The nanobody covered a helical surface of the HEPN AbiU2-like domain-containing protein from Enterococcus faecalis, where acidic side chains and an arginine lay among aromatic and other nonpolar residues.

Target sequence: MNNVEKQKALRIKKNLDFLWECTREMNAYFQIIQNIIKNKSLNTDLIAISPTFYQYTYNALILATFSEVSRIYDRKSNTNFFKFLENCKENRELLLKMNEENLKEVGGSFDFGITVSSEYIDENLDCIDQRLWEFEITFKHLKTQRDRIYAHNESKSFDTIKTIIEKNSNILSDMRALITFTTETLEWLYNVIAQKHCSRLPINIDDLDNTLIVLKSVFTSR

Starting nanobody: QLQLVETGGGLVKPGGSLRLSCVVSGFLFIPYVYAWVRQAPGKELEWVSSIDLIRDSTYYEDSVKGRFTISTDNAKNTLYLQMSSLKPEDTAVYYCARGRTRNSPFDYWGQGTQVTVSS

Predicted starting complex, target first:
Amino acid sequence: MNNVEKQKALRIKKNLDFLWECTREMNAYFQIIQNIIKNKSLNTDLIAISPTFYQYTYNALILATFSEVSRIYDRKSNTNFFKFLENCKENRELLLKMNEENLKEVGGSFDFGITVSSEYIDENLDCIDQRLWEFEITFKHLKTQRDRIYAHNESKSFDTIKTIIEKNSNILSDMRALITFTTETLEWLYNVIAQKHCSRLPINIDDLDNTLIVLKSVFTSR
Amino acid sequence: QLQLVETGGGLVKPGGSLRLSCVVSGFLFIPYVYAWVRQAPGKELEWVSSIDLIRDSTYYEDSVKGRFTISTDNAKNTLYLQMSSLKPEDTAVYYCARGRTRNSPFDYWGQGTQVTVSS
């Protein structure tokens, strides 16, 4: 690669890293949300010891997840998924060069990279672009729900956040779909152009379970 | 090379079971929609089942609901169709297929695997 191509490649990798950090944060928040939901079902009496804490934590994590999704999916953001993927499509020959150079450097381990063709890159980028259109619609629906939550908080009705979330049974499934699509797309790009091991979550993300195990033993022992 | 390869077809008696497999290679597995489509002798293609891996959603044609189960092993890039309570009407060549979205036409197809249900 010449110096112009090397600078473009560094910029693509930098933007990939930025979007990935947003993606890690939303994966972490959403995993904790799912852990709270699980334990409200499995450990109802233990959660009920501090119900206000878990309810406000759940609500805050929903809003934090919206915030990270918005950083990625809002076209007004400086580095958003639409601009990033368009830049990848405009530079698909460079992506192939980046793949070839990274495989030479690391010896071509499947866990850290894959050998690809230009047809493979083009087909996957086209499919991702078509699905991105679907998920833009999904994001706009979620944004409407978030805006209702913020407008209601200005009216000082805290119970309404819980009610809005409970009435909109698809919010969590839509969030999960957006998170999954984003995570899978960015991991694929790392395998193609950066050949970097990606961790979606902090190691101890489910450690609420440890706290509840200890609490349960105290209750049974008196 | 972008490929879908079906296996697991065969001859089975009515009321029997089969598991079809489709190995997907040469492209990213997760962001697509996968389907099973069948063609009985002299008949048109009939959609059987679909799975959207991003949304974790499964869909079935009415005549197979409760008898057929679509699933995946994402680590192996493999699509499955578990068929039970098989009827002579289920006799067909079964294809796995890929679509870019839930509502898109299927753009890649396997070679098909024959399922025959008879005494």

Nothing was measured experimentally; all structures and binding effects were computational predictions. Each step mutated the working design, the best nanobody so far. Numbering ran sequentially along each chain, without an antibody scheme.

The first step, I54H, replaced a CDR2 isoleucine nestled against target R131, F135, A177, T180 and F181. With histidine in place, the target was predicted to be engaged far worse than by the starting design. No reliable pose emerged, but a polar ring probably suited this largely nonpolar patch poorly.

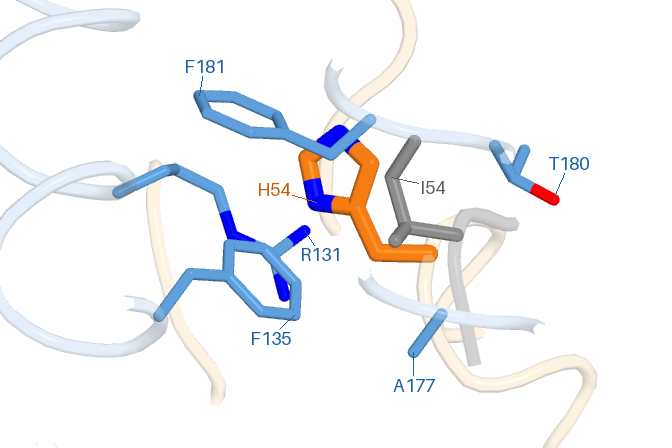
I54H laid onto the earlier pose near target R131, F135 and F181, with the old side chain gray, the new one orange and target residues blue. These views use one predicted model apiece and draw its polar contacts as dashes; the description keeps to bonds found in a majority of the models.

I54L exchanged the same isoleucine for its isomer. The variant behaved in the model as a roughly equivalent binder, and isoleucine stayed. Leucine reached the same target residues except A177, suggesting that the patch accepted another aliphatic shape of equal size.

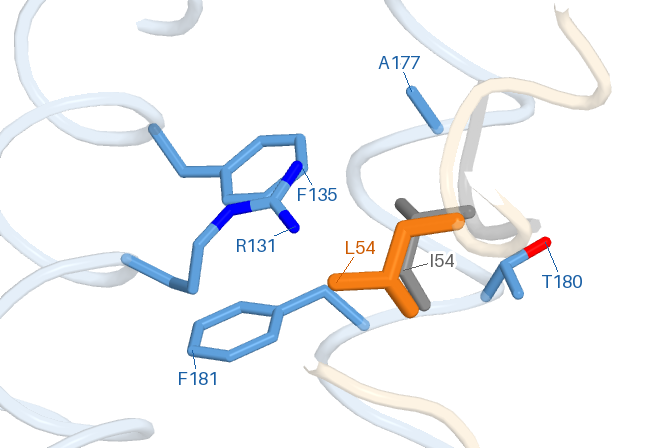
I54L among target R131, F135, A177, T180 and F181.

Next, I30N and R100Y came together. In CDR1, I30 had touched target E184; in CDR3, R100 had formed a salt bridge with target E123 and lain against C127 and Q130. The predicted binding outlook was positive, and the pair entered the working design. N30 hydrogen-bonded to target E184, while Y100 gave up the salt bridge and spread over target D126, C127 and Q130. An aromatic face may have suited that helix, although this step alone could not apportion credit.

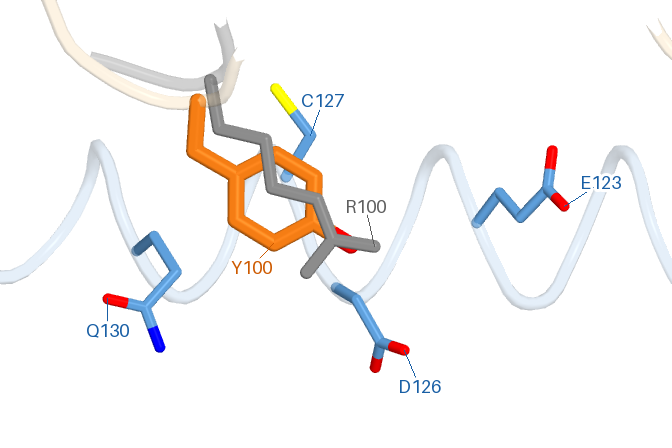
R100Y beside target E123, D126, C127 and Q130.

Y32T shortened a CDR1 tyrosine that rested on target C127 and hydrogen-bonded to N124 and the backbone of E123. Against the working design, the variant was predicted to bind far more weakly. Threonine kept only the C127 contact, and binder R98 lost its salt bridge to target E123. The shorter side chain apparently could not carry its hydroxyl far enough.

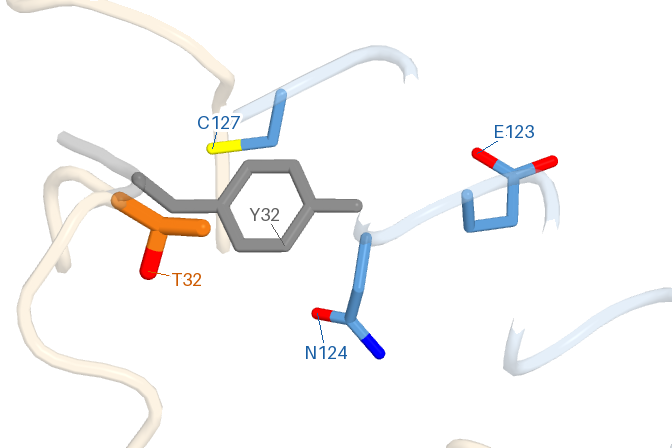
Y32T beside target E123, N124 and C127.

F29T altered a CDR1 phenylalanine that had no persistent contact with the target. The computed affinity trailed that of the working design by a wide margin. Threonine grazed target N124, and binder Y32 lost its hydrogen bond to that residue. The phenylalanine may have supported the loop from within, positioning its neighbors.

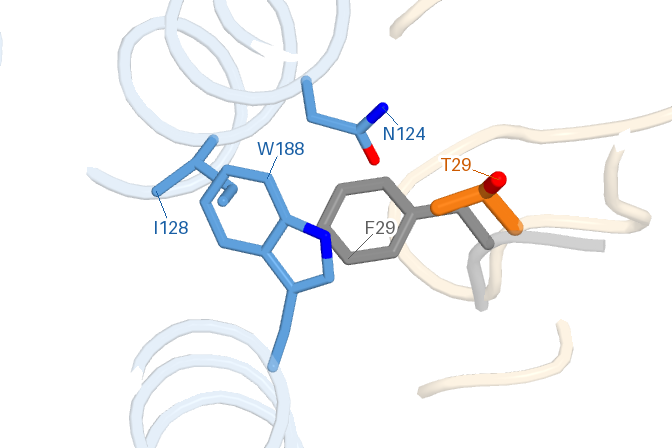
F29T near target N124, I128 and W188.

The following step combined Y32A, at the tyrosine contacting target E123, N124 and C127, with I54D, at the isoleucine against the target's F135 patch. With both in place, predicted engagement was far worse, and the complex could not be modelled with confidence. Removing the ring and pressing a charge into a nonpolar patch were both plausible causes.

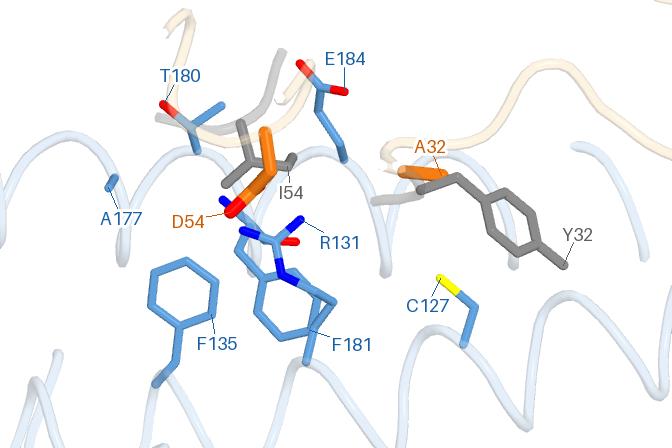
I54D and Y32A laid onto the earlier pose near target C127, R131, F135 and F181.

R55G removed a CDR2 side chain that formed a salt bridge with target E134, touched F135 and hydrogen-bonded to T138, while lying near the like charge of R131. The variant was modelled as a severely compromised binder. Its placement was uncertain, but glycine could supply none of those side-chain interactions and may also have loosened the loop.

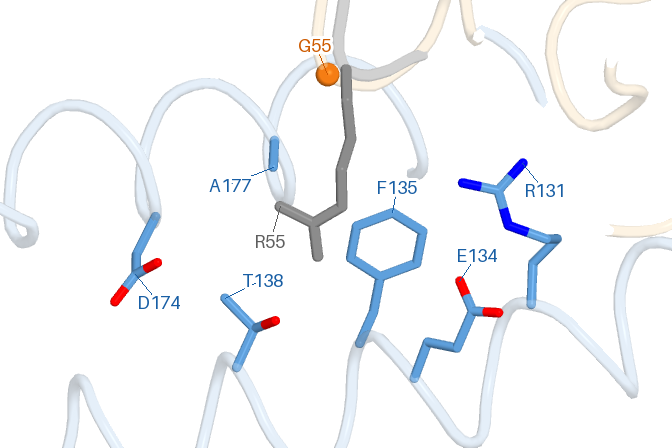
R55G near target R131, E134, F135 and T138.

R55I put a branched hydrocarbon in place of the same arginine. The computed outlook was negative, so arginine remained. Isoleucine still touched target F135 but lacked the bonds to E134 and T138, suggesting that nonpolar contact did only part of this position's job.

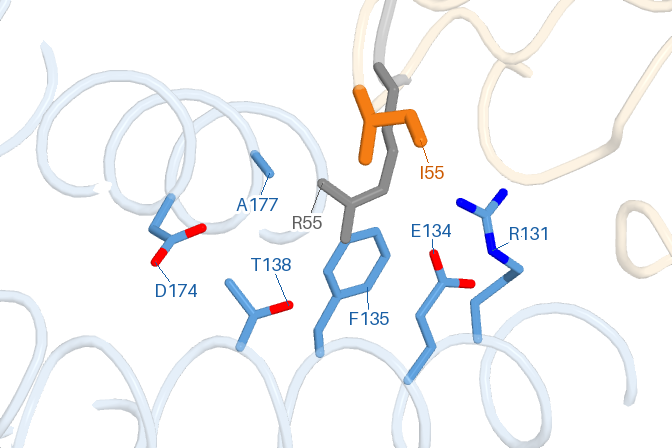
R55I near target R131, E134, F135 and T138.

R98K changed the CDR3 arginine paired with target E123. Relative to the working design, the variant was expected to bind more weakly. Lysine preserved the salt bridge, so the contacts did not explain the loss; arginine's broad guanidinium group perhaps offered better geometry.

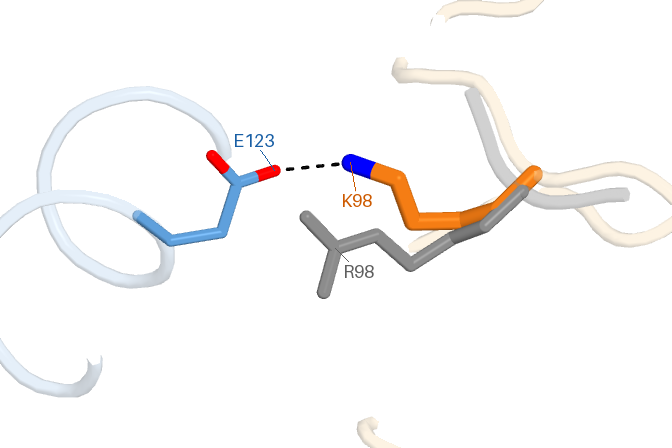
R98K opposite target E123.

P31I replaced a CDR1 proline that touched target C127 and hydrogen-bonded through its backbone to R131. The predicted affinity exceeded that of the working design, and the mutation was carried forward. Isoleucine retained both interactions and also reached target I128. The gain plausibly came from burying more nonpolar surface.

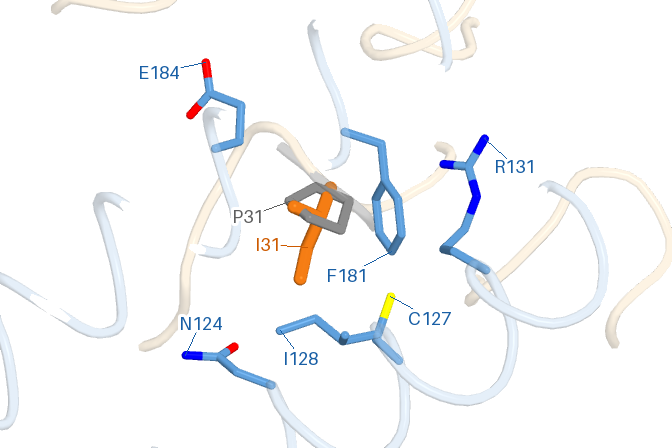
P31I beside target C127, I128 and R131.

N30H and R98H then placed histidines at the asparagine bonded to target E184 and the arginine paired with target E123. With these in place, the target was engaged far less well in the model. H30 maintained the hydrogen bond, but H98 made no lasting contact, and binder Y100 lost a hydrogen bond it had by then formed to E123. Disruption around that glutamate seemed the likelier cause, though the mutations were not separated.

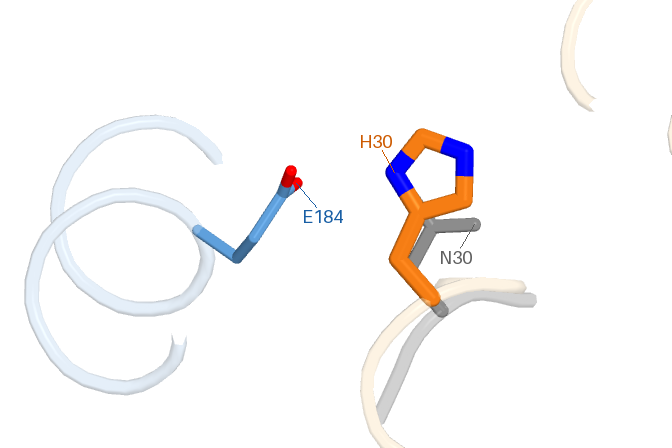
N30H opposite target E184.

Y32M and T101W changed the tyrosine contacting target E123, N124 and C127, and a CDR3 threonine lying against target Q130. The variant behaved as a poorer binder in the prediction. Methionine touched C127 without the tyrosine's hydrogen bonds, while tryptophan only brushed target Q130 and E134. The missing bonds may have mattered, but neighboring contacts also shifted, and neither mutation could be blamed alone.

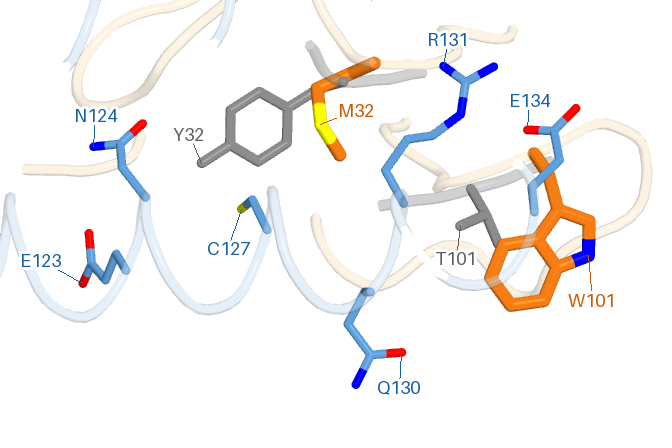
Y32M and T101W near target E123, N124, C127, Q130 and E134.

N30I restored the original isoleucine in place of the asparagine hydrogen-bonded to target E184. The predicted outlook was positive, and the reversion joined the working design. Isoleucine touched E184 without that bond, which may have done little to repay the cost of stripping water from polar groups. This also suggested that R100Y had driven the earlier paired gain, although binder position 31 had changed in between.

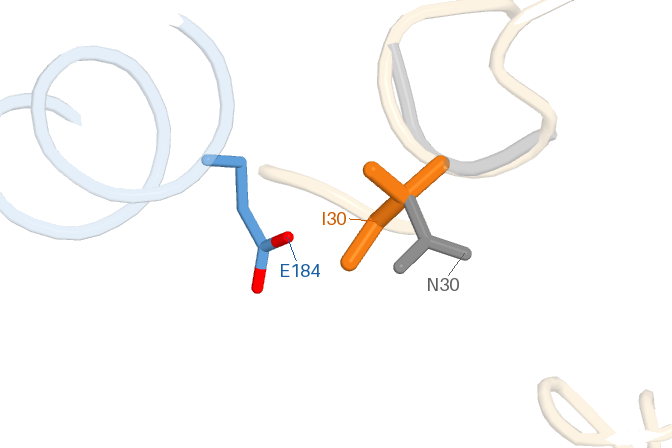
N30I opposite target E184.

D52E lengthened a CDR2 aspartate that formed a salt bridge with target R131 close to the like charge of E134. Compared with the working design, the variant was predicted to bind far more weakly. Glutamate kept the bridge and pressed against R131, while binder I54 lost contact with that arginine. The extra methylene probably disturbed a closely fitted arrangement.

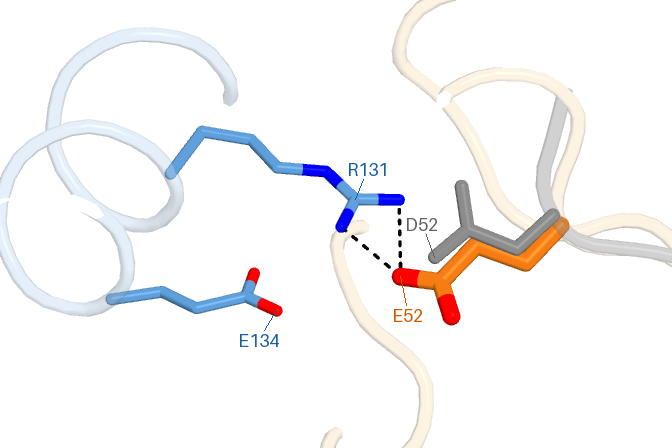
D52E beside target R131 and E134.

D56E made the same substitution at a CDR2 aspartate with no stable partner on the target. The computed affinity roughly equalled that of the working design, which was left unchanged. Glutamate merely skimmed target R176, so this peripheral position presumably had room for either length.

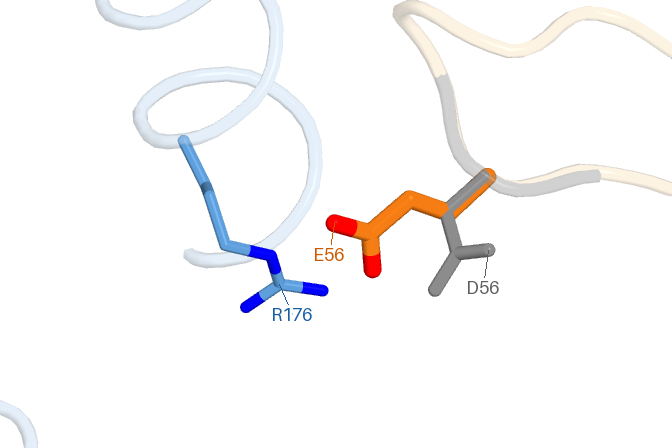
D56E near target R176.

I30H replaced the restored isoleucine resting against target E184. With histidine there, predicted engagement was worse than for the working design. The ring touched E184 without a hydrogen bond. The unchanged contact offered no clear explanation, although isoleucine had now outperformed both polar alternatives.

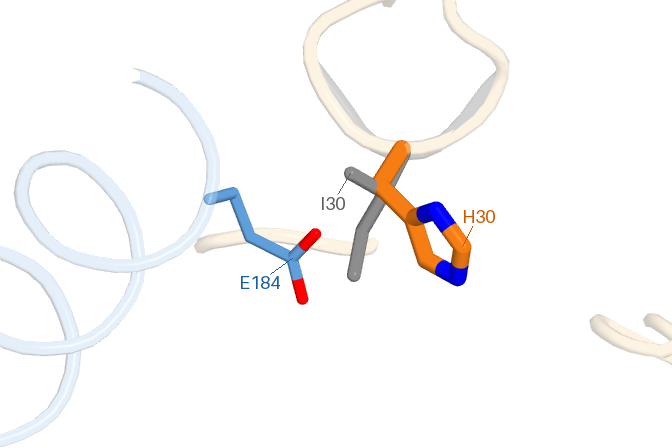
I30H opposite target E184.

The best design overall carried P31I and R100Y, and was predicted to bind far better than the starting nanobody, with a confidently modelled interface.

Final nanobody: QLQLVETGGGLVKPGGSLRLSCVVSGFLFIIYVYAWVRQAPGKELEWVSSIDLIRDSTYYEDSVKGRFTISTDNAKNTLYLQMSSLKPEDTAVYYCARGYTRNSPFDYWGQGTQVTVSS

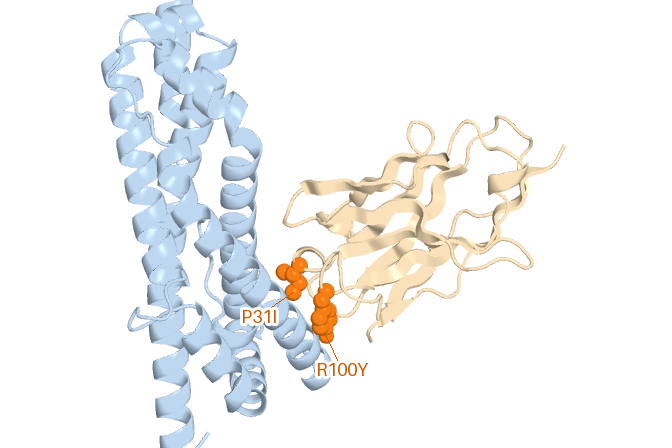
The whole final complex, with the target pale blue, the binder pale orange and the side chains changed by P31I and R100Y as orange spheres.

The predictions favored a binder that combined nonpolar contact with well-placed polar groups. In CDR1, this meant isoleucine at 30 against target E184, isoleucine at 31 against target C127 and I128, and tyrosine at 32 to reach target N124 and the E123 backbone. In CDR2, it meant a short acid at 52 for target R131, isoleucine or leucine at 54 for the target's F135 and F181 patch, and arginine at 55 for target E134, T138 and, in the final model, D174. In CDR3, it meant arginine at 98 paired with target E123, and tyrosine at 100 lying along target D126, C127 and Q130 while bonding to E123.

The predictions disfavored polar residues at binder positions 30 and 54, and the loss of Y32 or R55. They also argued against treating mutations as harmless merely because they preserved charge, as D52E and R98K did, or because the old residue lacked a lasting target contact, as binder F29 did.